# Mutating a minibinder against a Bacteroidota protein-tyrosine-phosphatase

Target, a protein-tyrosine-phosphatase from Bacteroidota: MKILMVCLGNICRSPLAEGILKSKISDNHVVESAGTIDMHEGNQPDKRSIEVAKKHGIDISSQKSKHIQSSDLDNYDLVFCMDKNNLKDVKSLATNEKQIQKISLVLDNSEVPDPYWGKADDFEDVFQLLDKACDEIVKNLKQ

Starting minibinder, 89 residues: RLKLTKEEKKEVKEEIREIIKEVKEGKIETKEEFKKAFKKVKKYLKSDEIMREIKEIMKEELGEEGDGLDAQEVLNSFVHFYYTQIRRQ

This is the structural model for those sequences.
């Protein structure tokens, strides 16, 4: 399975989701992340995301932000969005129903809040939400 | 509109220099303080293309100086302000 995690900038939320899922999944799967905007392309994850991941034994510091491309909807098997705005933006790239069916929220019927203006506790909360979400992804892949 | 005029670029540079000065002085640290400061540039932010142009102006004015200011954090805050506070409204 090739899995893509998507947020706005690919610096706070989706780098955490990528790192967390990689830590839980068999290495015959590919996990990557991207942003719906290109303004951070090439940048390292937010230092606060790096710090919260490191606290939990996960190193995301070598990741580089990338901008989602319409070809990604063919190249990946599953695309998980952090919030409803990310979902809307990613679905707008789709040209057929097969591509639409790959795209969903990472949390069932809920959103991962954008922690950008928050503090360390907000980044910990995001980590915990994504940790639970990635556990569910692993369960669903085994079925 | 896809580009700033020469006069608009001059005005934006002056506003950016003042924002940088206030950050260095510790007058700008919180979301609300950044939002207020970036409001001075808001009237120019009419498209993603102009946003990219202003981002490049900010990079030039921030430079690579190690003065305790994290230039990348200021840029990230500006980008976040645009996409979450301007473009969505």
């Amino acid at each position: 399975m090739k899995i893509l995690m998507v947020c706005l900038g690919n610096i706070c939320r989706s780098p955490l989701a990528e790192g967390i899922l990689k830590s839980k999944i068999s290495d015959n799967h590919v996990v990557e992340s991207a942003g719906t905007i290109d303004m951070h392309e090439g940048n390292q994850p937010d230092k606060r995301s790096i710090e919260v991941a490191k606290k939990h034994g996960i190193d995301i510091s070598s990741q580089k932000s990338k901008h989602i491309q319409s070809s990604d909807l063919d190249n990946y098997d599953l695309v998980f969005c952090m919030d409803k705005n990310n979902l809307k933006d990613v679905k707008s790239l789709a040209t057929n129903e097969k591509q639409i069916q790959k795209i969903s929220l990472v949390l069932d019927n809920s959103e991962v809040p954008d922690p950008y203006w928050g503090k360390a506790d907000d980044f910990e909360d995001v980590f915990q939400l994504l940790d639970k979400a990635c556990d569910e992804i692993v369960k669903n892949l085994k079925q | 509109r896809l580009k700033l005029t020469k006069e608009e670029k001059k005005e934006v540079k002056e506003e950016i220099r003042e924002i940088i000065k206030e950050v260095k002085e510790g007058k700008i640290e919180t979301k609300e303080e950044f939002k207020k400061a970036f409001k001075k540039v808001k009237k120019y932010l009419k498209s993603d293309e102009i946003m990219r142009e202003i981002k490049e102006i900010m990079k030039e004015e921030l430079g690579e100086e190690g003065d305790g200011l994290d230039a990348q954090e200021v840029l990230n805050s500006f980008v976040h302000f645009y996409y979450t506070q301007i473009r969505r409204q």

The site on the target consists mostly of loops, which carry L8, G9 and I11, the stretch from T36 to H40, N43, and D114, Y116 and W117. Target helices contribute R48, N85 and D89. All structures and outcomes here are model predictions, and none is an experimental measurement.

In the starting complex, binder helix 2 rests against target W117, and helix 3 meets target D38 and M39. Helix 4 runs across the site, touching target H40, Y116, W117, L8 and N85, among others. Each mutant is made from and compared with the reference, the best design so far, which at first is the starting sequence.

## 1. K to F at position 55

Binder K55, in helix 3, lies against target M39 and hydrogen-bonds to its backbone. Putting F here should make binding tighter, and the mutant becomes the reference.

F55 gives up the hydrogen bond but stays on M39, and binder Q72 gains a contact with target N43. An aromatic ring probably suits the nonpolar, sulfur-containing methionine side chain better than a flexible lysine does.

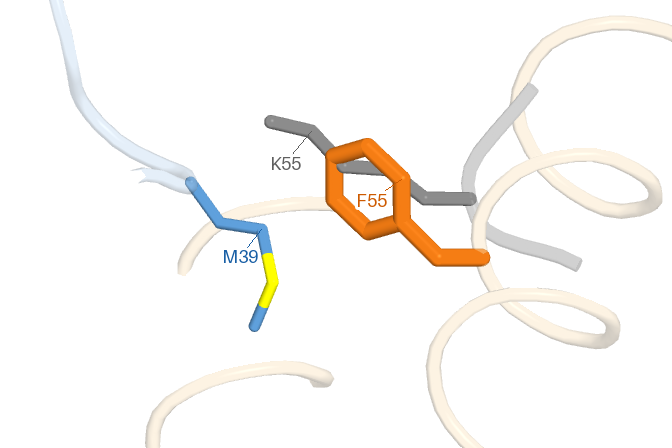
K to F at binder position 55, with the old side chain in gray, the new one in orange and target M39 in blue. Each close-up shows one of several predicted models, with close polar atoms joined by dashes; some don't hold up in repeat predictions, and the text doesn't count them.

## 2. N to W at position 76 and Y to V at position 83

In binder helix 4, N76 touches and hydrogen-bonds to target H40, while Y83 covers target L8 and I37. Relative to the reference, these mutations are predicted to make a poorer binder, and both are dropped.

W76 touches target I11, H40 and Y116 without the hydrogen bond, and V83 reaches only L8. Binder K35 and F81 lose target W117, and binder Q72 loses target N43. The bulky tryptophan may displace its neighbors, or the short valine may leave a gap, and this mutant cannot separate the two.

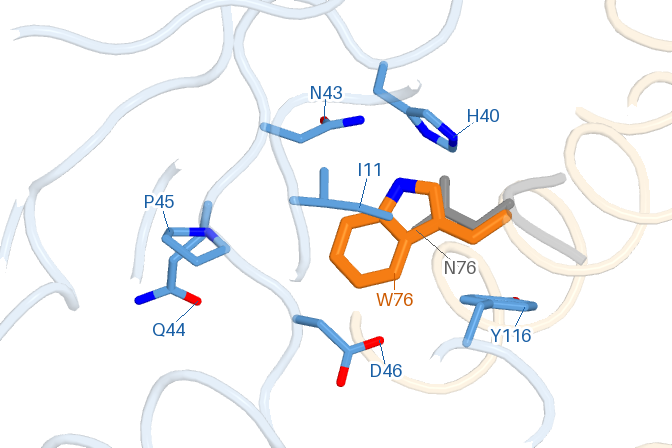
N to W at binder position 76, with target residues including I11, H40, N43 and Y116.

## 3. K to E at position 36 and F to Y at position 55

Binder K36, in helix 2, has no lasting contact with the target, and F55 sits on target M39. The mutant's predicted affinity probably stays level with the reference, which is retained.

E36 also stays clear of the target, and Y55 keeps the M39 contact. The ring seems to be what matters at position 55, with little gained from a hydroxyl.

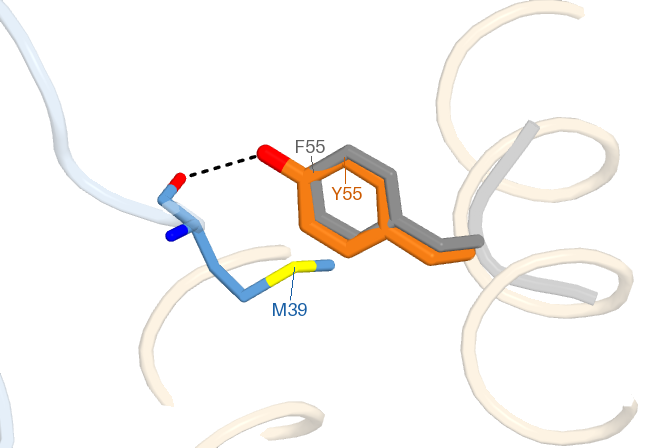
F to Y at binder position 55, beside target M39.

## 4. R to Y at position 88

Binder R88, at the end of helix 4, touches target N85 and forms a salt bridge with target D89. The prediction is that Y here strengthens binding to the target, so it joins F55 in the reference.

Y88 still lies against N85 and now hydrogen-bonds to D89. Binder D70 gains a salt bridge with target K47, and binder S77 settles against target Y116. A rigid ring with a polar tip may fit this spot at a lower cost in flexibility than arginine.

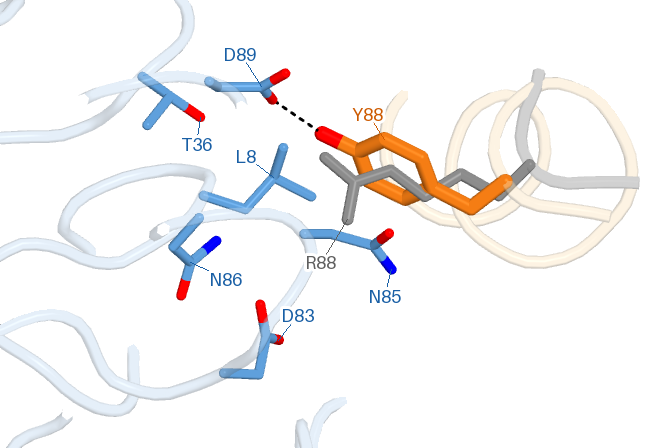
R to Y at binder position 88, with target residues including L8, N85 and D89.

## 5. Q to A at position 72 and H to L at position 80

In binder helix 4, Q72 touches and hydrogen-bonds to target N43, and H80 lies against target Y116 and W117. Adding these mutations should make binding weaker, and neither is kept.

A72 loses hold of the target, while L80 still touches both aromatic residues. The cost could come from the missing hydrogen bond or from replacing a flat, polar ring with a branched hydrocarbon.

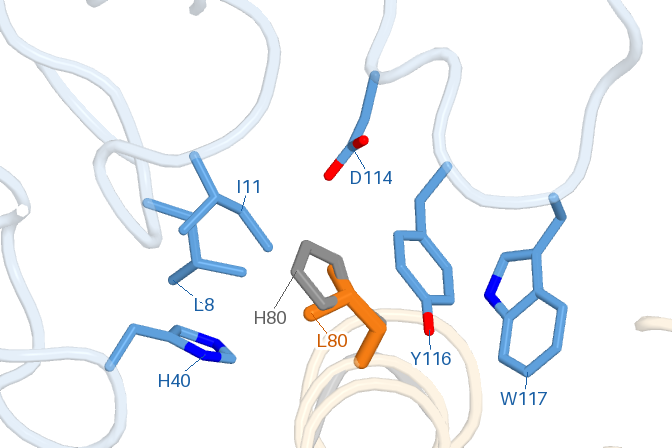
H to L at binder position 80, with target residues including H40, Y116 and W117.

## 6. R to L at position 52 and S to E at position 77

Binder R52, in helix 3, forms a salt bridge with target D38 and touches target M39. S77, in helix 4, sits against target Y116 and hydrogen-bonds to it through both backbone and side chain. Relative to the reference, the pair makes a far poorer binder in the model and is discarded.

The mutant cannot be placed reliably on the target, so its contacts offer no explanation. Losing the salt bridge and forcing a longer, charged side chain against Y116 are both plausible causes.

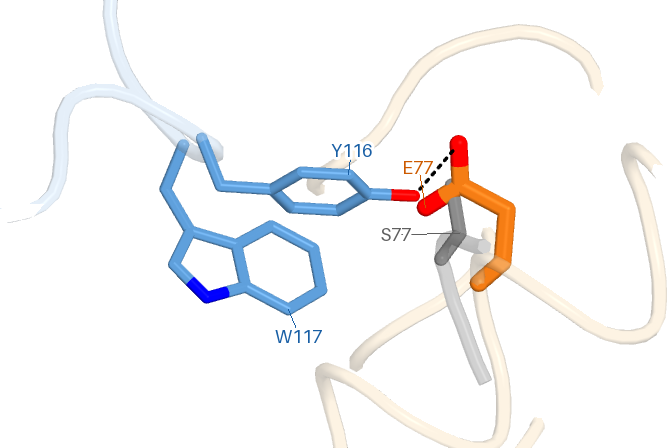
S to E at binder position 77, with target Y116 and W117.

## 7. K to F at position 35 and Q to A at position 72

Binder K35, in helix 2, leans on target W117, and Q72 hydrogen-bonds to target N43. The mutant's computed affinity is probably about that of the reference, which stands.

F35 stays on W117, and A72 again lets go of N43. Binder F34 and S77 pick up W117, and Y88 packs against target D89. Binder K31 leaves target R48 and Y116, and D70 loses its salt bridge. These gains and losses may cancel. The result hints that L80 was the costly mutation in mutant 5, although F35 could be masking a penalty from A72.

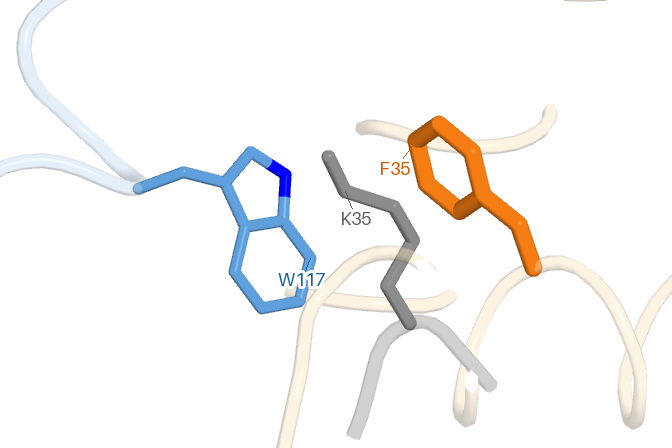
K to F at binder position 35, beside target W117.

## 8. K to M at position 35 and F to L at position 55

Binder K35 contacts target W117, and binder F55 contacts target M39. As modelled, the two mutations weaken binding to the target, and the reference is unchanged.

M35 and L55 keep the same partners, but binder D70 loses its salt bridge to target K47, and S77 no longer packs against target Y116. Leucine may cover M39 less well than a ring, though M35 could equally be responsible.

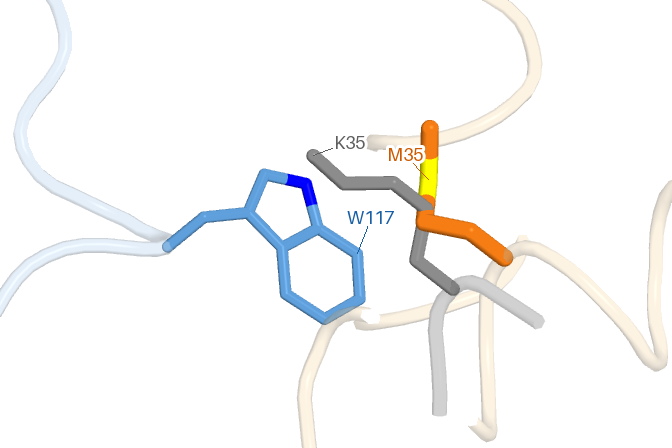
K to M at binder position 35, beside target W117.

## 9. H to Y at position 80

Binder H80 touches target Y116 and W117. Introducing Y should make binding tighter, and the reference now carries F55, Y80 and Y88.

Y80 keeps both aromatic neighbors, extends to target L8, I11, H40 and D114, and hydrogen-bonds to the backbone of target G9. Binder S77 loses its packing against Y116. The longer side chain appears to fill a pocket between the target loops, where its hydroxyl can find a polar partner.

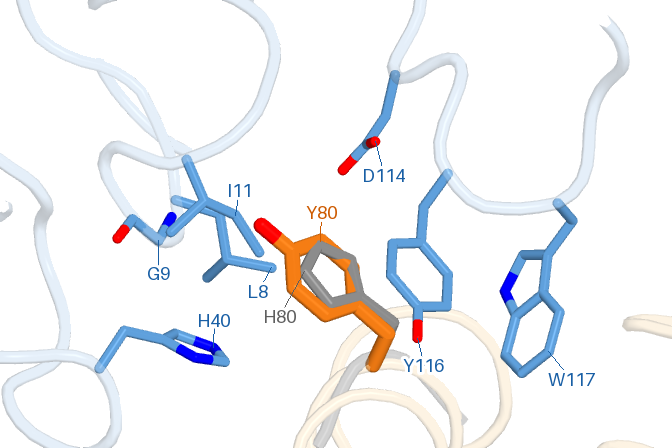
H to Y at binder position 80, among target L8, G9, I11, H40, D114, Y116 and W117.

## 10. Y to S at position 80

Binder Y80 spans the pocket from target Y116 and W117 to the backbone of G9. Compared with the reference, S is expected to make a poorer binder, so Y80 stays.

S80 touches Y116 and W117 and hydrogen-bonds to the latter, but the deeper contacts vanish. Binder F34 gains W117, while binder Q72 loses target N43. A hydrogen bond at the rim apparently cannot make up for an empty pocket.

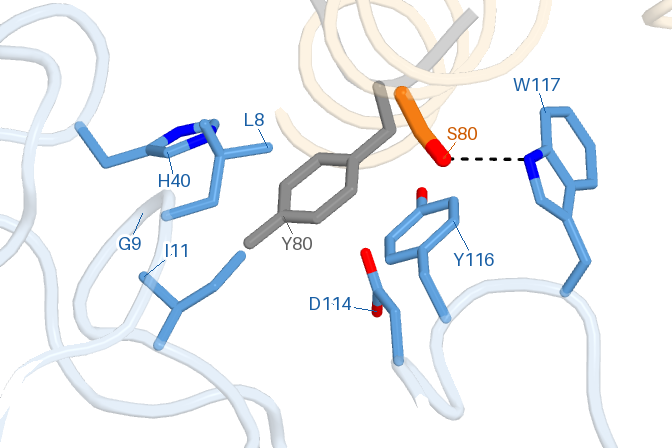
Y to S at binder position 80, with target residues including G9, Y116 and W117.

## 11. Y to V at position 83

Binder Y83 lies across target L8, I37 and M39. The V mutant's predicted affinity probably sinks far below the reference, and it is set aside.

V83 holds only L8. Binder Y80 also loses target D114, although binder R52 gains M39. Valine is probably too short to cover this hydrophobic patch, and its branching near the backbone is generally unfavorable in a helix. It may therefore have contributed to the result for mutant 2.

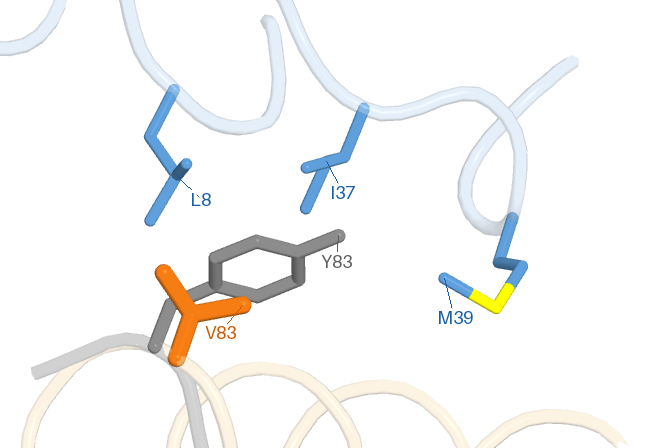
Y to V at binder position 83, with target L8, I37 and M39.

## 12. S to L at position 77

Binder S77 hydrogen-bonds to target Y116 through its backbone and its side chain. In the prediction, L at this position weakens binding to the target, and S77 is kept.

L77 retains the backbone bond and touches target Y116 and W117, and binder T84 gains W117. However, the side-chain bond is gone, binder K31 leaves Y116, and Y80 loses its bond to target G9. A small polar group seems more useful here than hydrophobic bulk, which may unseat Y80.

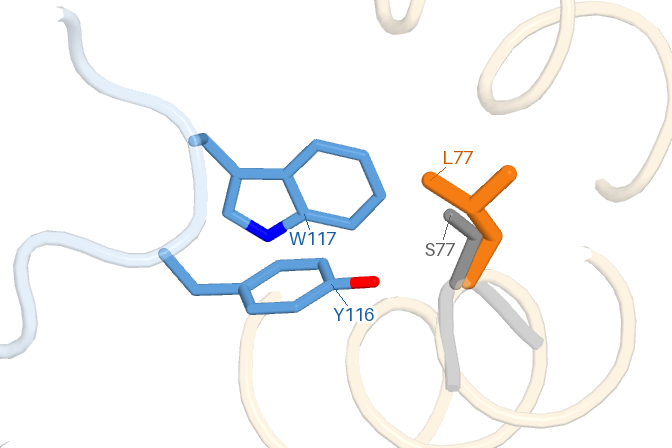
S to L at binder position 77, with target Y116 and W117.

## 13. Y to R at position 88

In the current reference, binder Y88 touches target L8 and N85 and hydrogen-bonds to target D89. Restoring the original R should make binding weaker, so Y88 remains.

R88 contacts only N85. Arginine also trailed tyrosine in the comparison at mutant 4, where it did reach D89, which suggests that the fit of the ring matters more than a complementary charge.

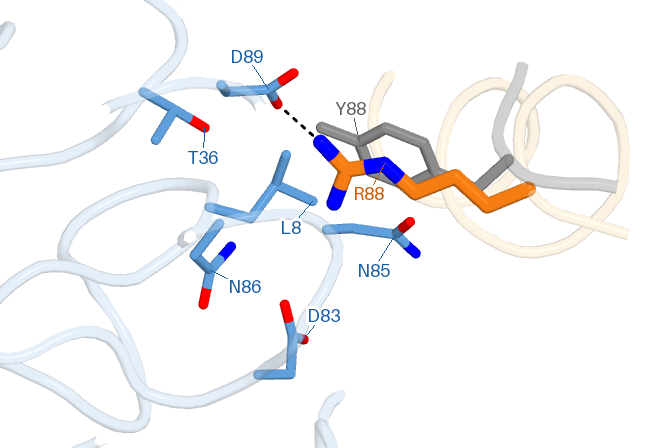
Y to R at binder position 88, with target residues including L8, N85 and D89.

## 14. K to Q at position 31 and F to N at position 81

Binder K31, in helix 2, touches target Y116 and W117 and sits near the like charge of target R48. Binder F81, in helix 4, also rests on W117. Relative to the reference, the double mutant is computed to be a poorer binder and is dropped.

Q31 removes the charge repulsion but keeps only W117, which N81 merely grazes. Reduced packing around the target's aromatic pair may outweigh any electrostatic relief, though the share of each mutation is unknown.

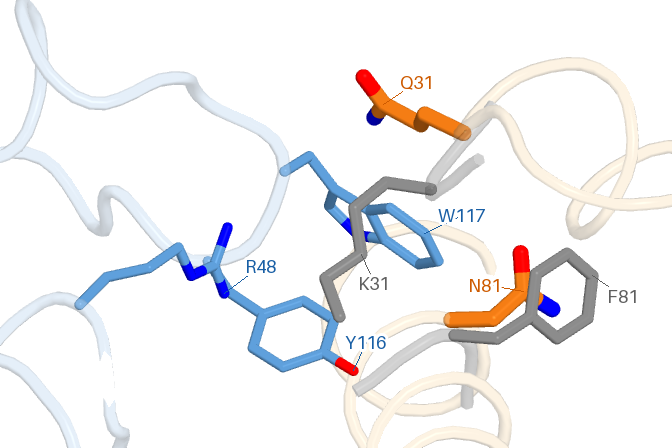
K to Q at binder position 31 and F to N at position 81, with target R48, Y116 and W117.

## 15. Y to H at position 83

Binder Y83 covers the patch formed by target L8, I37 and M39. The H mutant's modelled affinity probably falls below the reference, and Y83 is retained.

H83 holds L8 and I37 but misses M39, and binder Y80 loses its bond to target G9. The penalty is smaller than with valine, consistent with a smaller, more polar ring covering part of the patch.

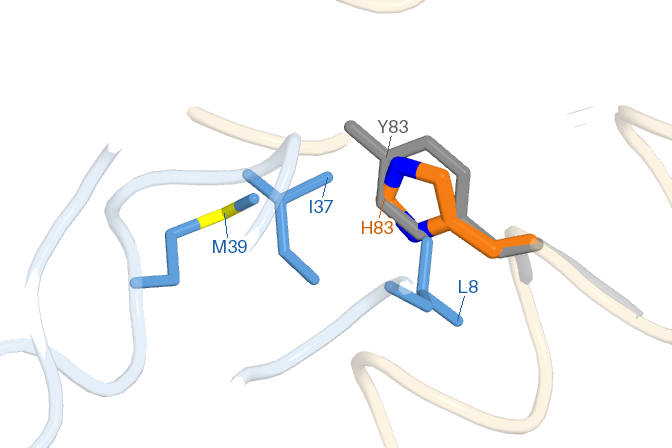
Y to H at binder position 83, with target L8, I37 and M39.

## 16. S to D at position 77

Binder S77 makes backbone and side-chain hydrogen bonds to target Y116. The prediction is that D leaves binding to the target about as it is, and the reference keeps serine.

D77 preserves both kinds of bond. Taken with the leucine result, this suggests that the position needs a short side chain able to hydrogen-bond. Negative charge here is unlikely, by itself, to explain mutant 6.

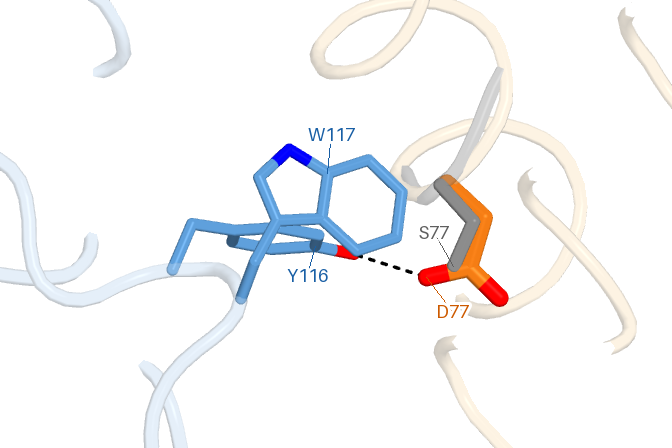
S to D at binder position 77, with target Y116 and W117.

## 17. F to M at position 34 and M to V at position 58

In the reference, neither binder F34, in helix 2, nor M58, in helix 3, touches the target consistently. Adding both mutations should make binding tighter, and the mutant becomes the reference.

M34 and V58 also lack lasting target contacts, so contacts do not explain the gain. Altered packing among the binder's own helices is possible, and neither mutation can be credited alone.

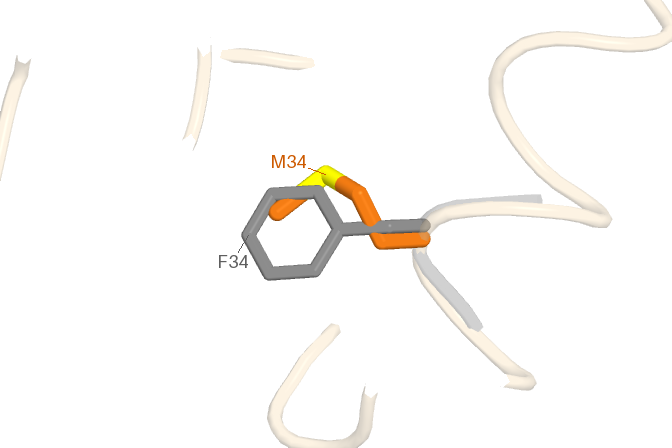
F to M at binder position 34, with no target residue near enough to be drawn.

## The final design and what the target wants

The best design is mutant 17, which carries M34, F55, V58, Y80 and Y88. It is predicted to bind far better than the start, and its interface is modelled with confidence.

Final sequence: RLKLTKEEKKEVKEEIREIIKEVKEGKIETKEEMKKAFKKVKKYLKSDEIMREIFEIVKEELGEEGDGLDAQEVLNSFVYFYYTQIRYQ

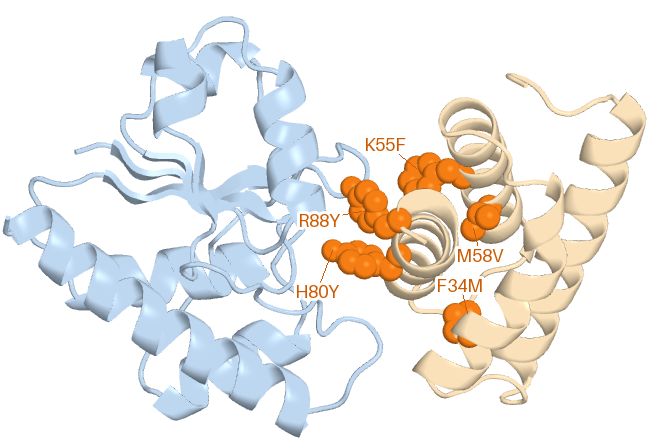
The final complex, with the target in pale blue, the binder in pale orange and the side chains that differ from the start as orange spheres.

The predictions favor an interface carried by tyrosines on binder helix 4. Y80 reaches between the target loops to the G9 backbone, Y83 covers target L8, I37 and M39, and Y88 lies on target N85 while bonding to D89. On helix 3, they favor an aromatic ring, F or Y, at position 55 against target M39. Binder position 77 does best with a short polar residue, S or D, that hydrogen-bonds to target Y116.

Evidence from paired mutations is less certain. It supports keeping binder R52 on target D38, binder N76 on target H40, and binder K31 and F81 around target W117. It also favors M34 with V58 in the binder, although neither holds a contact with the target.

The predictions argue against smaller side chains at binder positions 80 and 83, especially valine at 83, and against hydrophobic bulk at 77. They also disfavor lysine at 55 and arginine at 88, where a ring does better even when the charged residue can form a hydrogen bond or a salt bridge.